# Side-chain swaps in a nanobody against a Salinispora GCN5-related N-acetyltransferase

The starting design is a 116-residue nanobody that sits across loops and neighbouring strands of a GCN5-related N-acetyltransferase from Salinispora. All structures and binding outcomes here are computed predictions, untested by experiment.

Target sequence: MNDSDPTRGPAIRPAAADDAAAVAAVYVRSWRAAYAELLPKEVLASLDEADWARRFRSRWDPARCTLLAFTPGRVIGVAMAGPDRQDPLLAEIYAIYVLPSVQGQGVGAALLDAAIAHLDAPLVRLWCAAANNGSRRFYESQGFALDGATGSYEISGHRLATVRYVCPR

Starting binder: QLQLVESGGGLVQAGGSLRLSCTASGSTYNMGWFRQGPGKEREFVAVIYRRSGLTYYVDSVKGRFTISRDNAKNTLYLQMNSLKSEDTAVYYCAARVGPYSLETYWGKGTRVTVSS

Computed backbone of the complex, before any changes:
């Protein structure tokens, strides 16, 4: 029997520095799938797993929360969390990514719950692309609500509008 | 209502050390240090979370600065070692009073000047 209880989701552990390549693979592949309709093909094609692995390793901090969801021999999801970038006395989910092949199986919810538990913070914020309806629906289903803040993210000269969500826990 | 009073700032030569303190007039939750250098916007330096005890630092101070707190004394500390001229700034203590508080309280700051 695999480690996952159907009601508890997949196995989750903290990432180590040696996980950088696996983290990068999940990040790049999930980004390409999620933003296929929102960013130009050239921007998505420019994403490079090796480059992202080097970036994750160079910024590695064992005190920061990076959690992996996995099955034997395979990392299938990642969550990154820590101090809110605009108000570090609050907490923020920086990213949740799940490989496209395993989406819809509760992996994202399990990662979100584990990240919030790790942060031990009663108010958690996150930013989501305004046009990413799937992710917005997911966060709303998990108890997040818009707080009215808006922003943008720039990648390779392309601007992507964002909205902020908050969830009391 | 909550008052935060910083101390420990001063003039120090590059490579030197200082220890900043911040005493709160009452109970606090998460606390942190911020700084504002000449002509710059205020930036995050370090935070310590009350329940978990987790600490986070801006990259430029990792390995040199250590944040800590004494909850019985309502006091926050910042040990600053291997100081560099770019650490010159007014250092501000910041705190929340509870886990659900939406308001951040700030001290008036203490000046740190690092001479080369």
């Amino acid at each position: 029997m695999n480690d996952s209880d159907p009601t508890r989701g997949p196995a989750i552990r903290p990432a180590a520095a040696d996980d950088a390549a696996a983290v990068a693979a999940v990040y790049v592949r999930s980004w390409r799938a999620a933003y296929a309709e929102l960013l130009p093909k050239e921007v998505l094609a420019s994403l490079d797993e090796a480059d992202w692995a080097r970036r994750f390793r160079s910024r590695w901090d064992p005190a920061r929360c990076t959690l992996l969801a996995f099955t034997p021999g395979r990392v299938i999801g990642v969550a990154m969390a820590g101090p809110d970038r605009q108000d570090p006395l609050l907490a923020e989910i920086y990213a949740i990514y799940v490989l496209p092949s395993v989406q819809g199986q509760g992996v994202g919810a399990a990662l979100l719950d584990a990240a919030i538990a790790h942060l031990d913070a009663p108010l958690v914020r996150l930013w989501c692309a305004a046009a990413n309806n799937g992710s917005r629906r997911f966060y709303e289903s998990q108890g997040f609500a818009l707080d009215g803040a808006t922003g943008s993210y720039e990648i390779s000269g392309h601007r992507l509008a964002t909205v902020r969500y908050v969830c009391p826990r | 209502q909550l008052q935060l009073v910083e101390s420990g700032g001063g003039l120090v030569q590059a490579g030197g050390s200082l220890r900043l303190s911040c005493t709160a007039s009452g109970s606090t939750y998460n606390m942190g240090w911020f700084r504002q250098g000449p002509g710059k916007e205020r930036e995050f330096v370090a935070v310590i979370y009350r329940r978990s005890g987790l600490t986070y630092y801006v990259d430029s101070v990792k390995g040199r600065f250590t944040i800590s707190r004494d909850n019985a004394k309502n006091t926050l500390y910042l040990q600053m070692n291997s100081l560099k001229s770019e650490d010159t700034a007014v250092y501000y203590c910041a705190a929340r009073v509870g886990p659900y508080s939406l308001e951040t309280y700030w001290g008036k700051g203490t000046r740190v000047t690092v001479s080369s």

Numbering runs sequentially along each chain, not by an antibody scheme. Binder F34, F44, V47 and Y56 cover a largely nonpolar patch formed by target G82, P83, P88 and L89, while binder Y29, P99 and Y100 gather around target P122. Salt bridges join binder R51, K62 and R96 to target D120, D61 and D87, respectively.

## 1. Mutant R50A, L54K

Binder R50 has no steady target contact, and L54 rests on target H118. With R50A and L54K, the design is predicted to be a poorer binder than the running best, the starting design. No reliable pose emerges. Losing leucine's nonpolar contact may be responsible, but neither swap is tested alone.

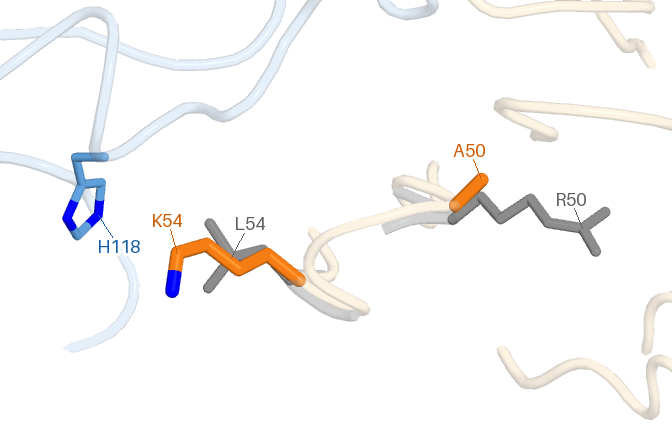
Binder L54K and R50A with target H118, showing old side chains in gray, new ones in orange and target residues in blue. Dashes in these pictures mark polar contacts in a single prediction; the description keeps to bonds found in a majority of the models.

## 2. Mutant V47F

V47F enlarges a binder side chain lying against target P83 and L89. The mutant's predicted binding falls far short of the running best. Its placement is uncertain, and a phenyl ring probably overfills the space that valine occupies.

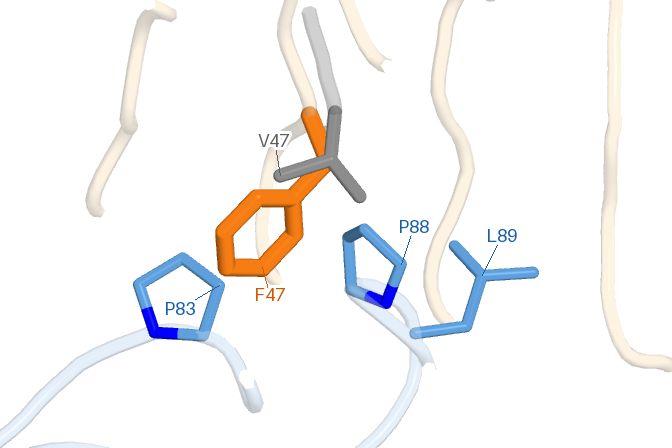
Binder V47F with target P83, P88 and L89.

## 3. Mutant G32F, S52D

Binder G32 grazes target L89, and S52 lightly brushes target L119 and D120. Modelling places G32F with S52D far below the running best. There is no dependable pose to inspect. The added ring could crowd L89, or the aspartate could repel D120.

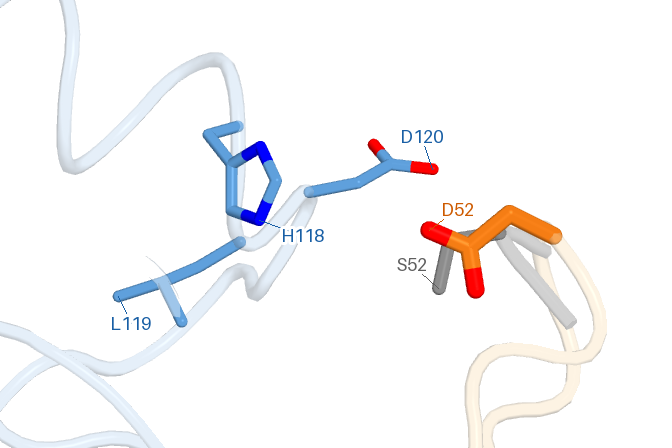
Binder S52D, laid onto the earlier design's pose, with target H118, L119 and D120.

## 4. Mutant Y29H, T55S

Binder Y29 lies against target P122, while T55 only skims target A63. Y29H with T55S is expected to bind on par with the running best and is not carried forward. H29 keeps the proline contact and S55 has no steady partner, suggesting that another flat ring can stand in for tyrosine.

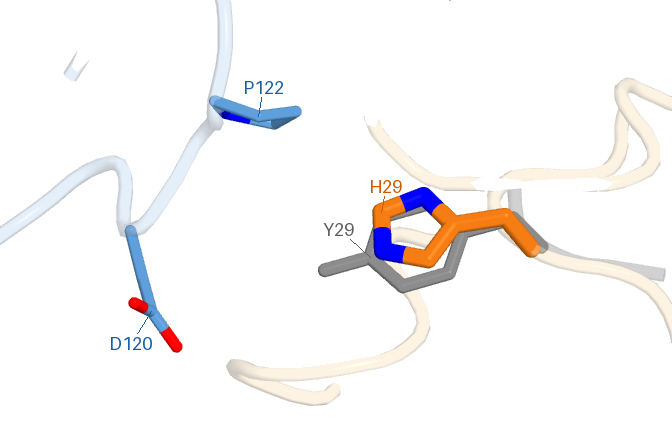
Binder Y29H with target D120 and P122.

## 5. Mutant A94V

A94V adds bulk to a binder residue that just reaches target L89. In predicted binding, this mutant underperforms the running best. It has no well-defined pose, possibly because a branched side chain lacks room beside L89 or within the nanobody itself.

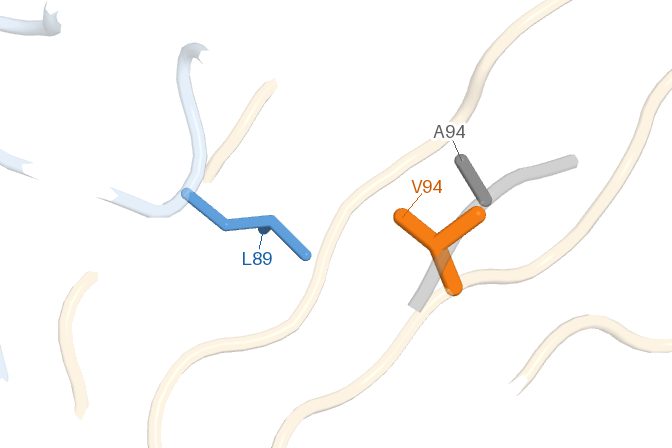
Binder A94V with target L89.

## 6. Mutant V47I

V47I adds one carbon to the binder valine that meets target P83 and L89. The prediction puts it below the running best. No trustworthy pose results. Together with V47F, this suggests a snug site where the penalty grows with size.

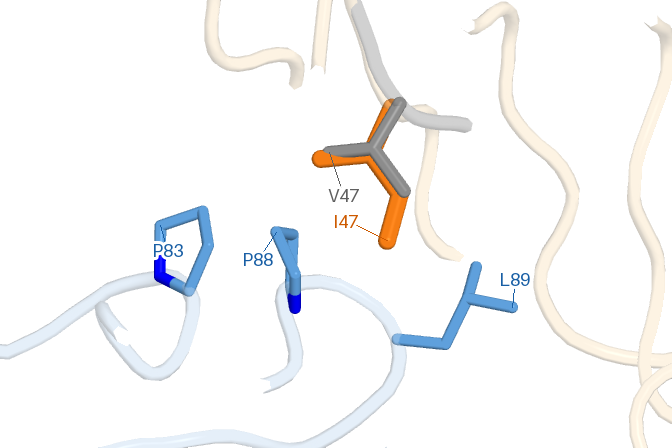
Binder V47I with target P83, P88 and L89.

## 7. Mutant Y29I, R51H

Binder Y29 contacts target P122, and R51 both rests on target D120 and forms a salt bridge with it. Y29I with R51H is predicted to make a poorer binder than the running best. The new contacts cannot be read with confidence. Isoleucine lacks a ring and histidine is mostly uncharged, so either swap could be costly.

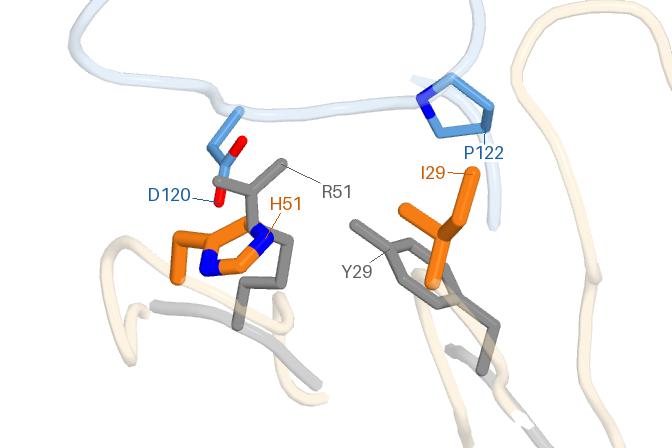
Binder R51H and Y29I with target D120 and P122.

## 8. Mutant Y49F, R50S

Binder Y49 hydrogen-bonds to the backbone of target L90, while R50 has no lasting partner. With Y49F and R50S, predicted binding far outperforms the running best, and both swaps are carried forward.

F49 nestles against target A91, L119 and A121, and S50 makes no steady contact. Binder Y100 gains packing on target L123, while binder R51 loses its salt bridge to target D120. Removing the hydroxyl plausibly lets the ring settle into a nonpolar recess, although a contribution from R50S cannot be excluded.

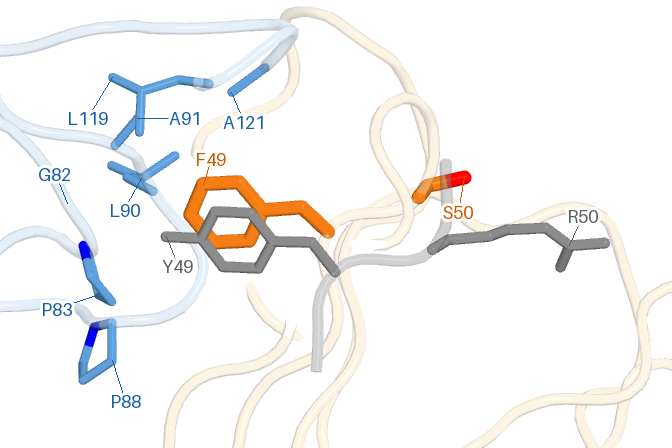
Binder Y49F and R50S with target G82, P83, P88, L90, A91, L119 and A121.

## 9. Mutant N30L

N30L replaces a binder asparagine that lies against target L89 and hydrogen-bonds to its backbone. Computation places it far below the new running best. No convincing pose is found. Leucine is similar in size but cannot form that bond, which points to a need for the polar amide.

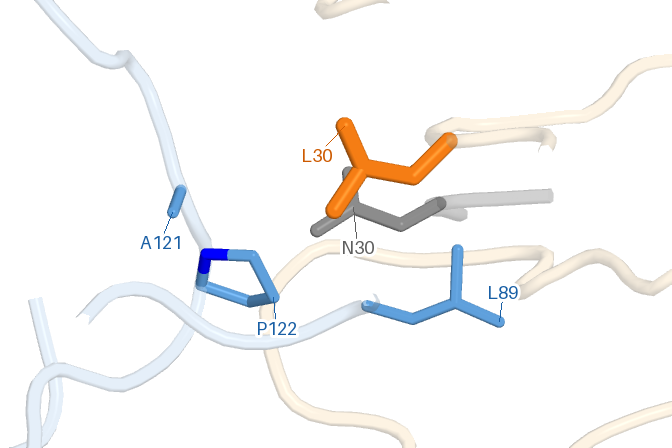
Binder N30L with target L89, A121 and P122.

## 10. Mutant S50L

S50L alters a binder position with no steady hold on the target. Expected binding is on par with the running best, which keeps S50. L50 also finds no partner, while binder R51 gains contact with target P122 and binder F49 loses target A121. Position 50 appears to matter little to the interface.

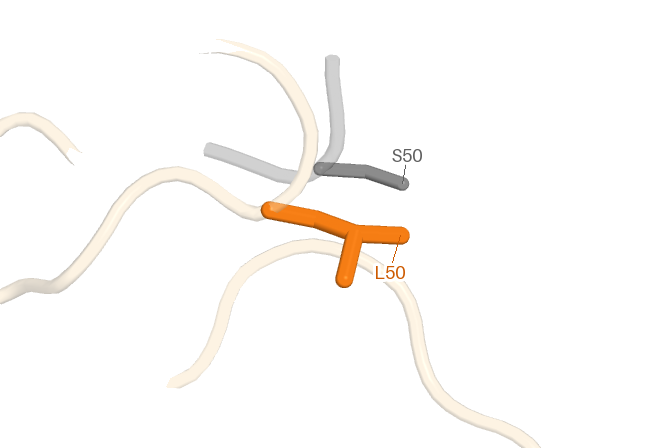
Binder S50L, with no target residue close enough to draw.

## 11. Mutant S52L, Y100L

Binder S52 hydrogen-bonds to the backbone of target L119, and Y100 spans target P122, L123 and P168. With S52L and Y100L, modelled binding greatly underperforms the running best.

L52 trades the hydrogen bond for contact with target H118, and L100 only grazes P122 and P168. Either loss could explain the drop, which occurs even though binder R51 regains its salt bridge to target D120.

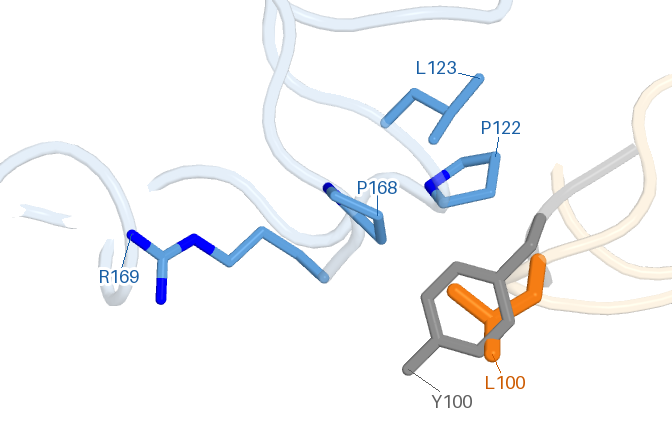
Binder Y100L with target P122, L123, P168 and R169.

## 12. Mutant R51E, Y100L

Binder R51 leans on target D120 and hydrogen-bonds to the backbone of target R169, while Y100 covers target P122, L123 and P168. The prediction places R51E with Y100L far below the running best.

E51 still touches D120 but brings two negative charges together, and L100 merely skims the tyrosine's former partners. Two large drops involving Y100L suggest that the broad ring matters, though repulsion may contribute here and Y100L is never tested alone.

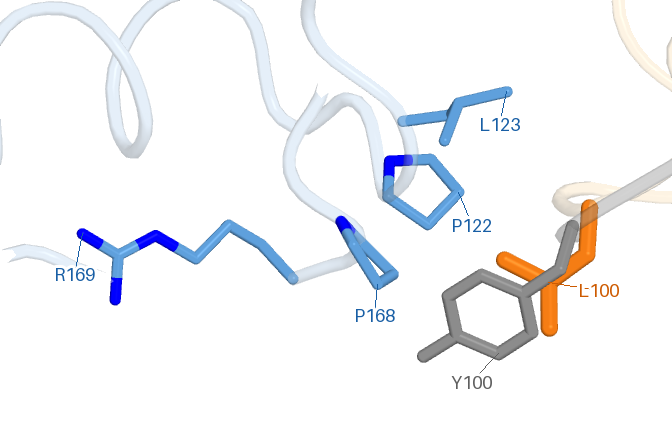
Binder Y100L with target P122, L123, P168 and R169.

## 13. Mutant N30L, F49L

Binder N30 hydrogen-bonds to the backbone of target L89, and F49 sits against target A91, L119 and A121. N30L with F49L is predicted to be a much poorer binder than the running best. Its pose is unresolved. Because N30L alone causes a large drop, the effect of F49L remains unknown.

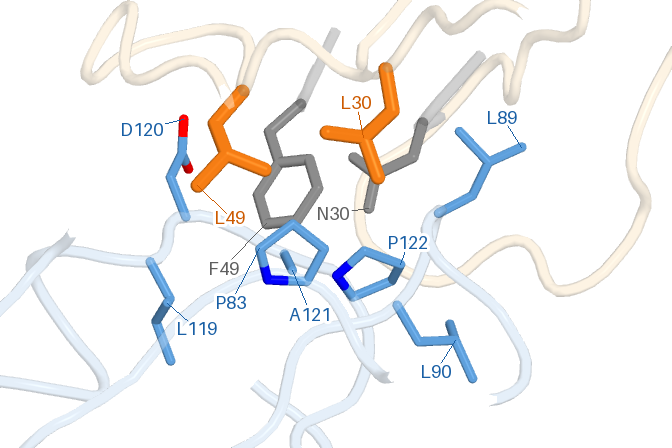
Binder F49L and N30L with target P83, L89, L90, L119, D120, A121 and P122.

## 14. Mutant M31W, S101G

Binder M31 and S101 make glancing contact with target L89 and L123, respectively. With M31W and S101G, computed binding underperforms the running best.

W31 still only brushes L89, and G101 has no steady contact. Binder V47 loses its packing on target P83, as does binder Y100 on target L123, although binder R51 gains a salt bridge to target D120 and contact with target P122. Tryptophan's bulk or glycine's flexibility may shift the neighbouring residues.

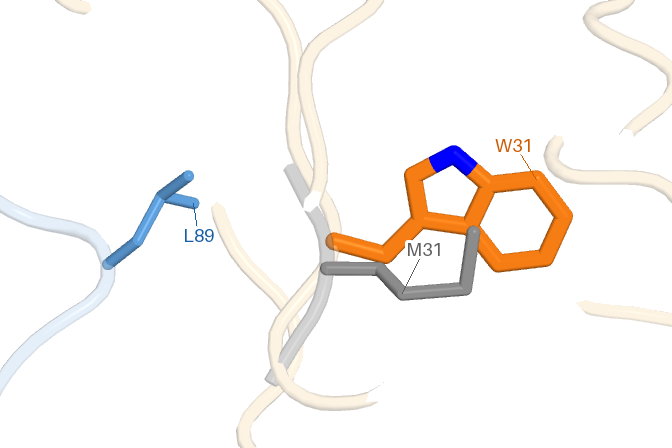
Binder M31W with target L89.

## 15. Mutant R96K

R96K changes a binder arginine that forms a salt bridge with target D87 and lies along target L89 and L90. Modelling places it above the running best, and the swap is kept.

K96 retains all of these interactions, while binder F49 loses contact with target A121. The contacts do not explain the gain, though the slimmer lysine may fit this loop more easily.

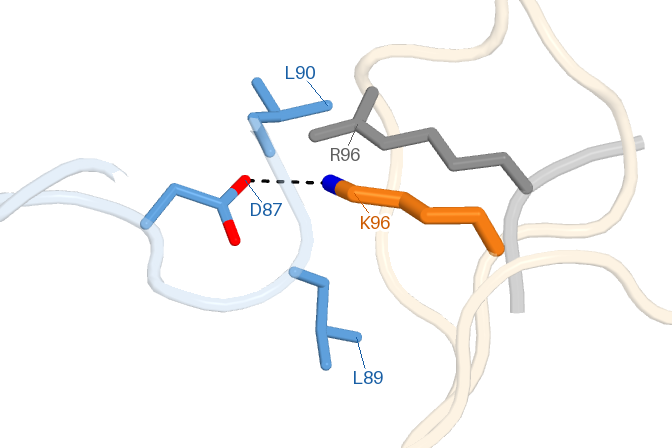
Binder R96K with target D87, L89 and L90.

## What the target wants from a binder

The best design overall carries Y49F, R50S and R96K. Its interface is confidently modelled, and its predicted binding is far better than that of the start.

Final binder: QLQLVESGGGLVQAGGSLRLSCTASGSTYNMGWFRQGPGKEREFVAVIFSRSGLTYYVDSVKGRFTISRDNAKNTLYLQMNSLKSEDTAVYYCAAKVGPYSLETYWGKGTRVTVSS

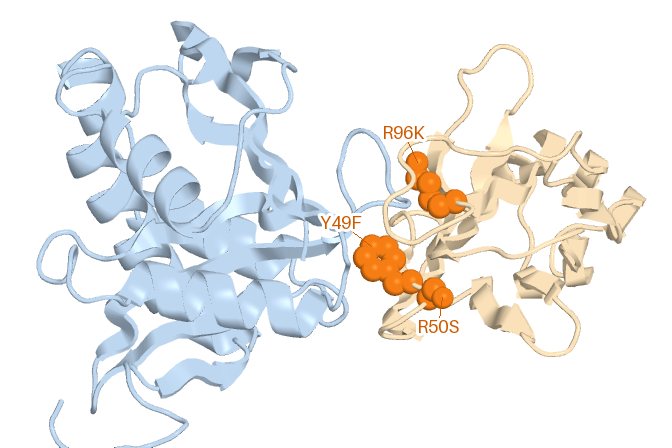
The final complex, with the target pale blue, the binder pale orange and the Y49F, R50S and R96K side chains as orange spheres.

The predictions favor a close nonpolar fit over target P83, P88 and L89, supplied by binder F34, F44, Y56 and a small valine at 47. They also favor phenylalanine at binder 49 against target A91, introduced alongside S50, and a broad ring at binder 100 across target P122, L123 and P168.

The preferred polar groups are an amide at binder 30 for the target L89 backbone, and positive side chains facing the target's aspartates. In the final model, binder K96 pairs with target D87, K62 with D61 and R51 with D120, though that last bridge comes and goes without tracking the outcome. Binder position 50 accepts serine or leucine, and 29 appears to tolerate histidine.

The predictions argue against extra bulk at binder 47 or 94 and against leucine at 30. Paired swaps also suggest, less firmly, avoiding large rings at binder 31 and 32, leucine at 100, and acidic side chains near target D120.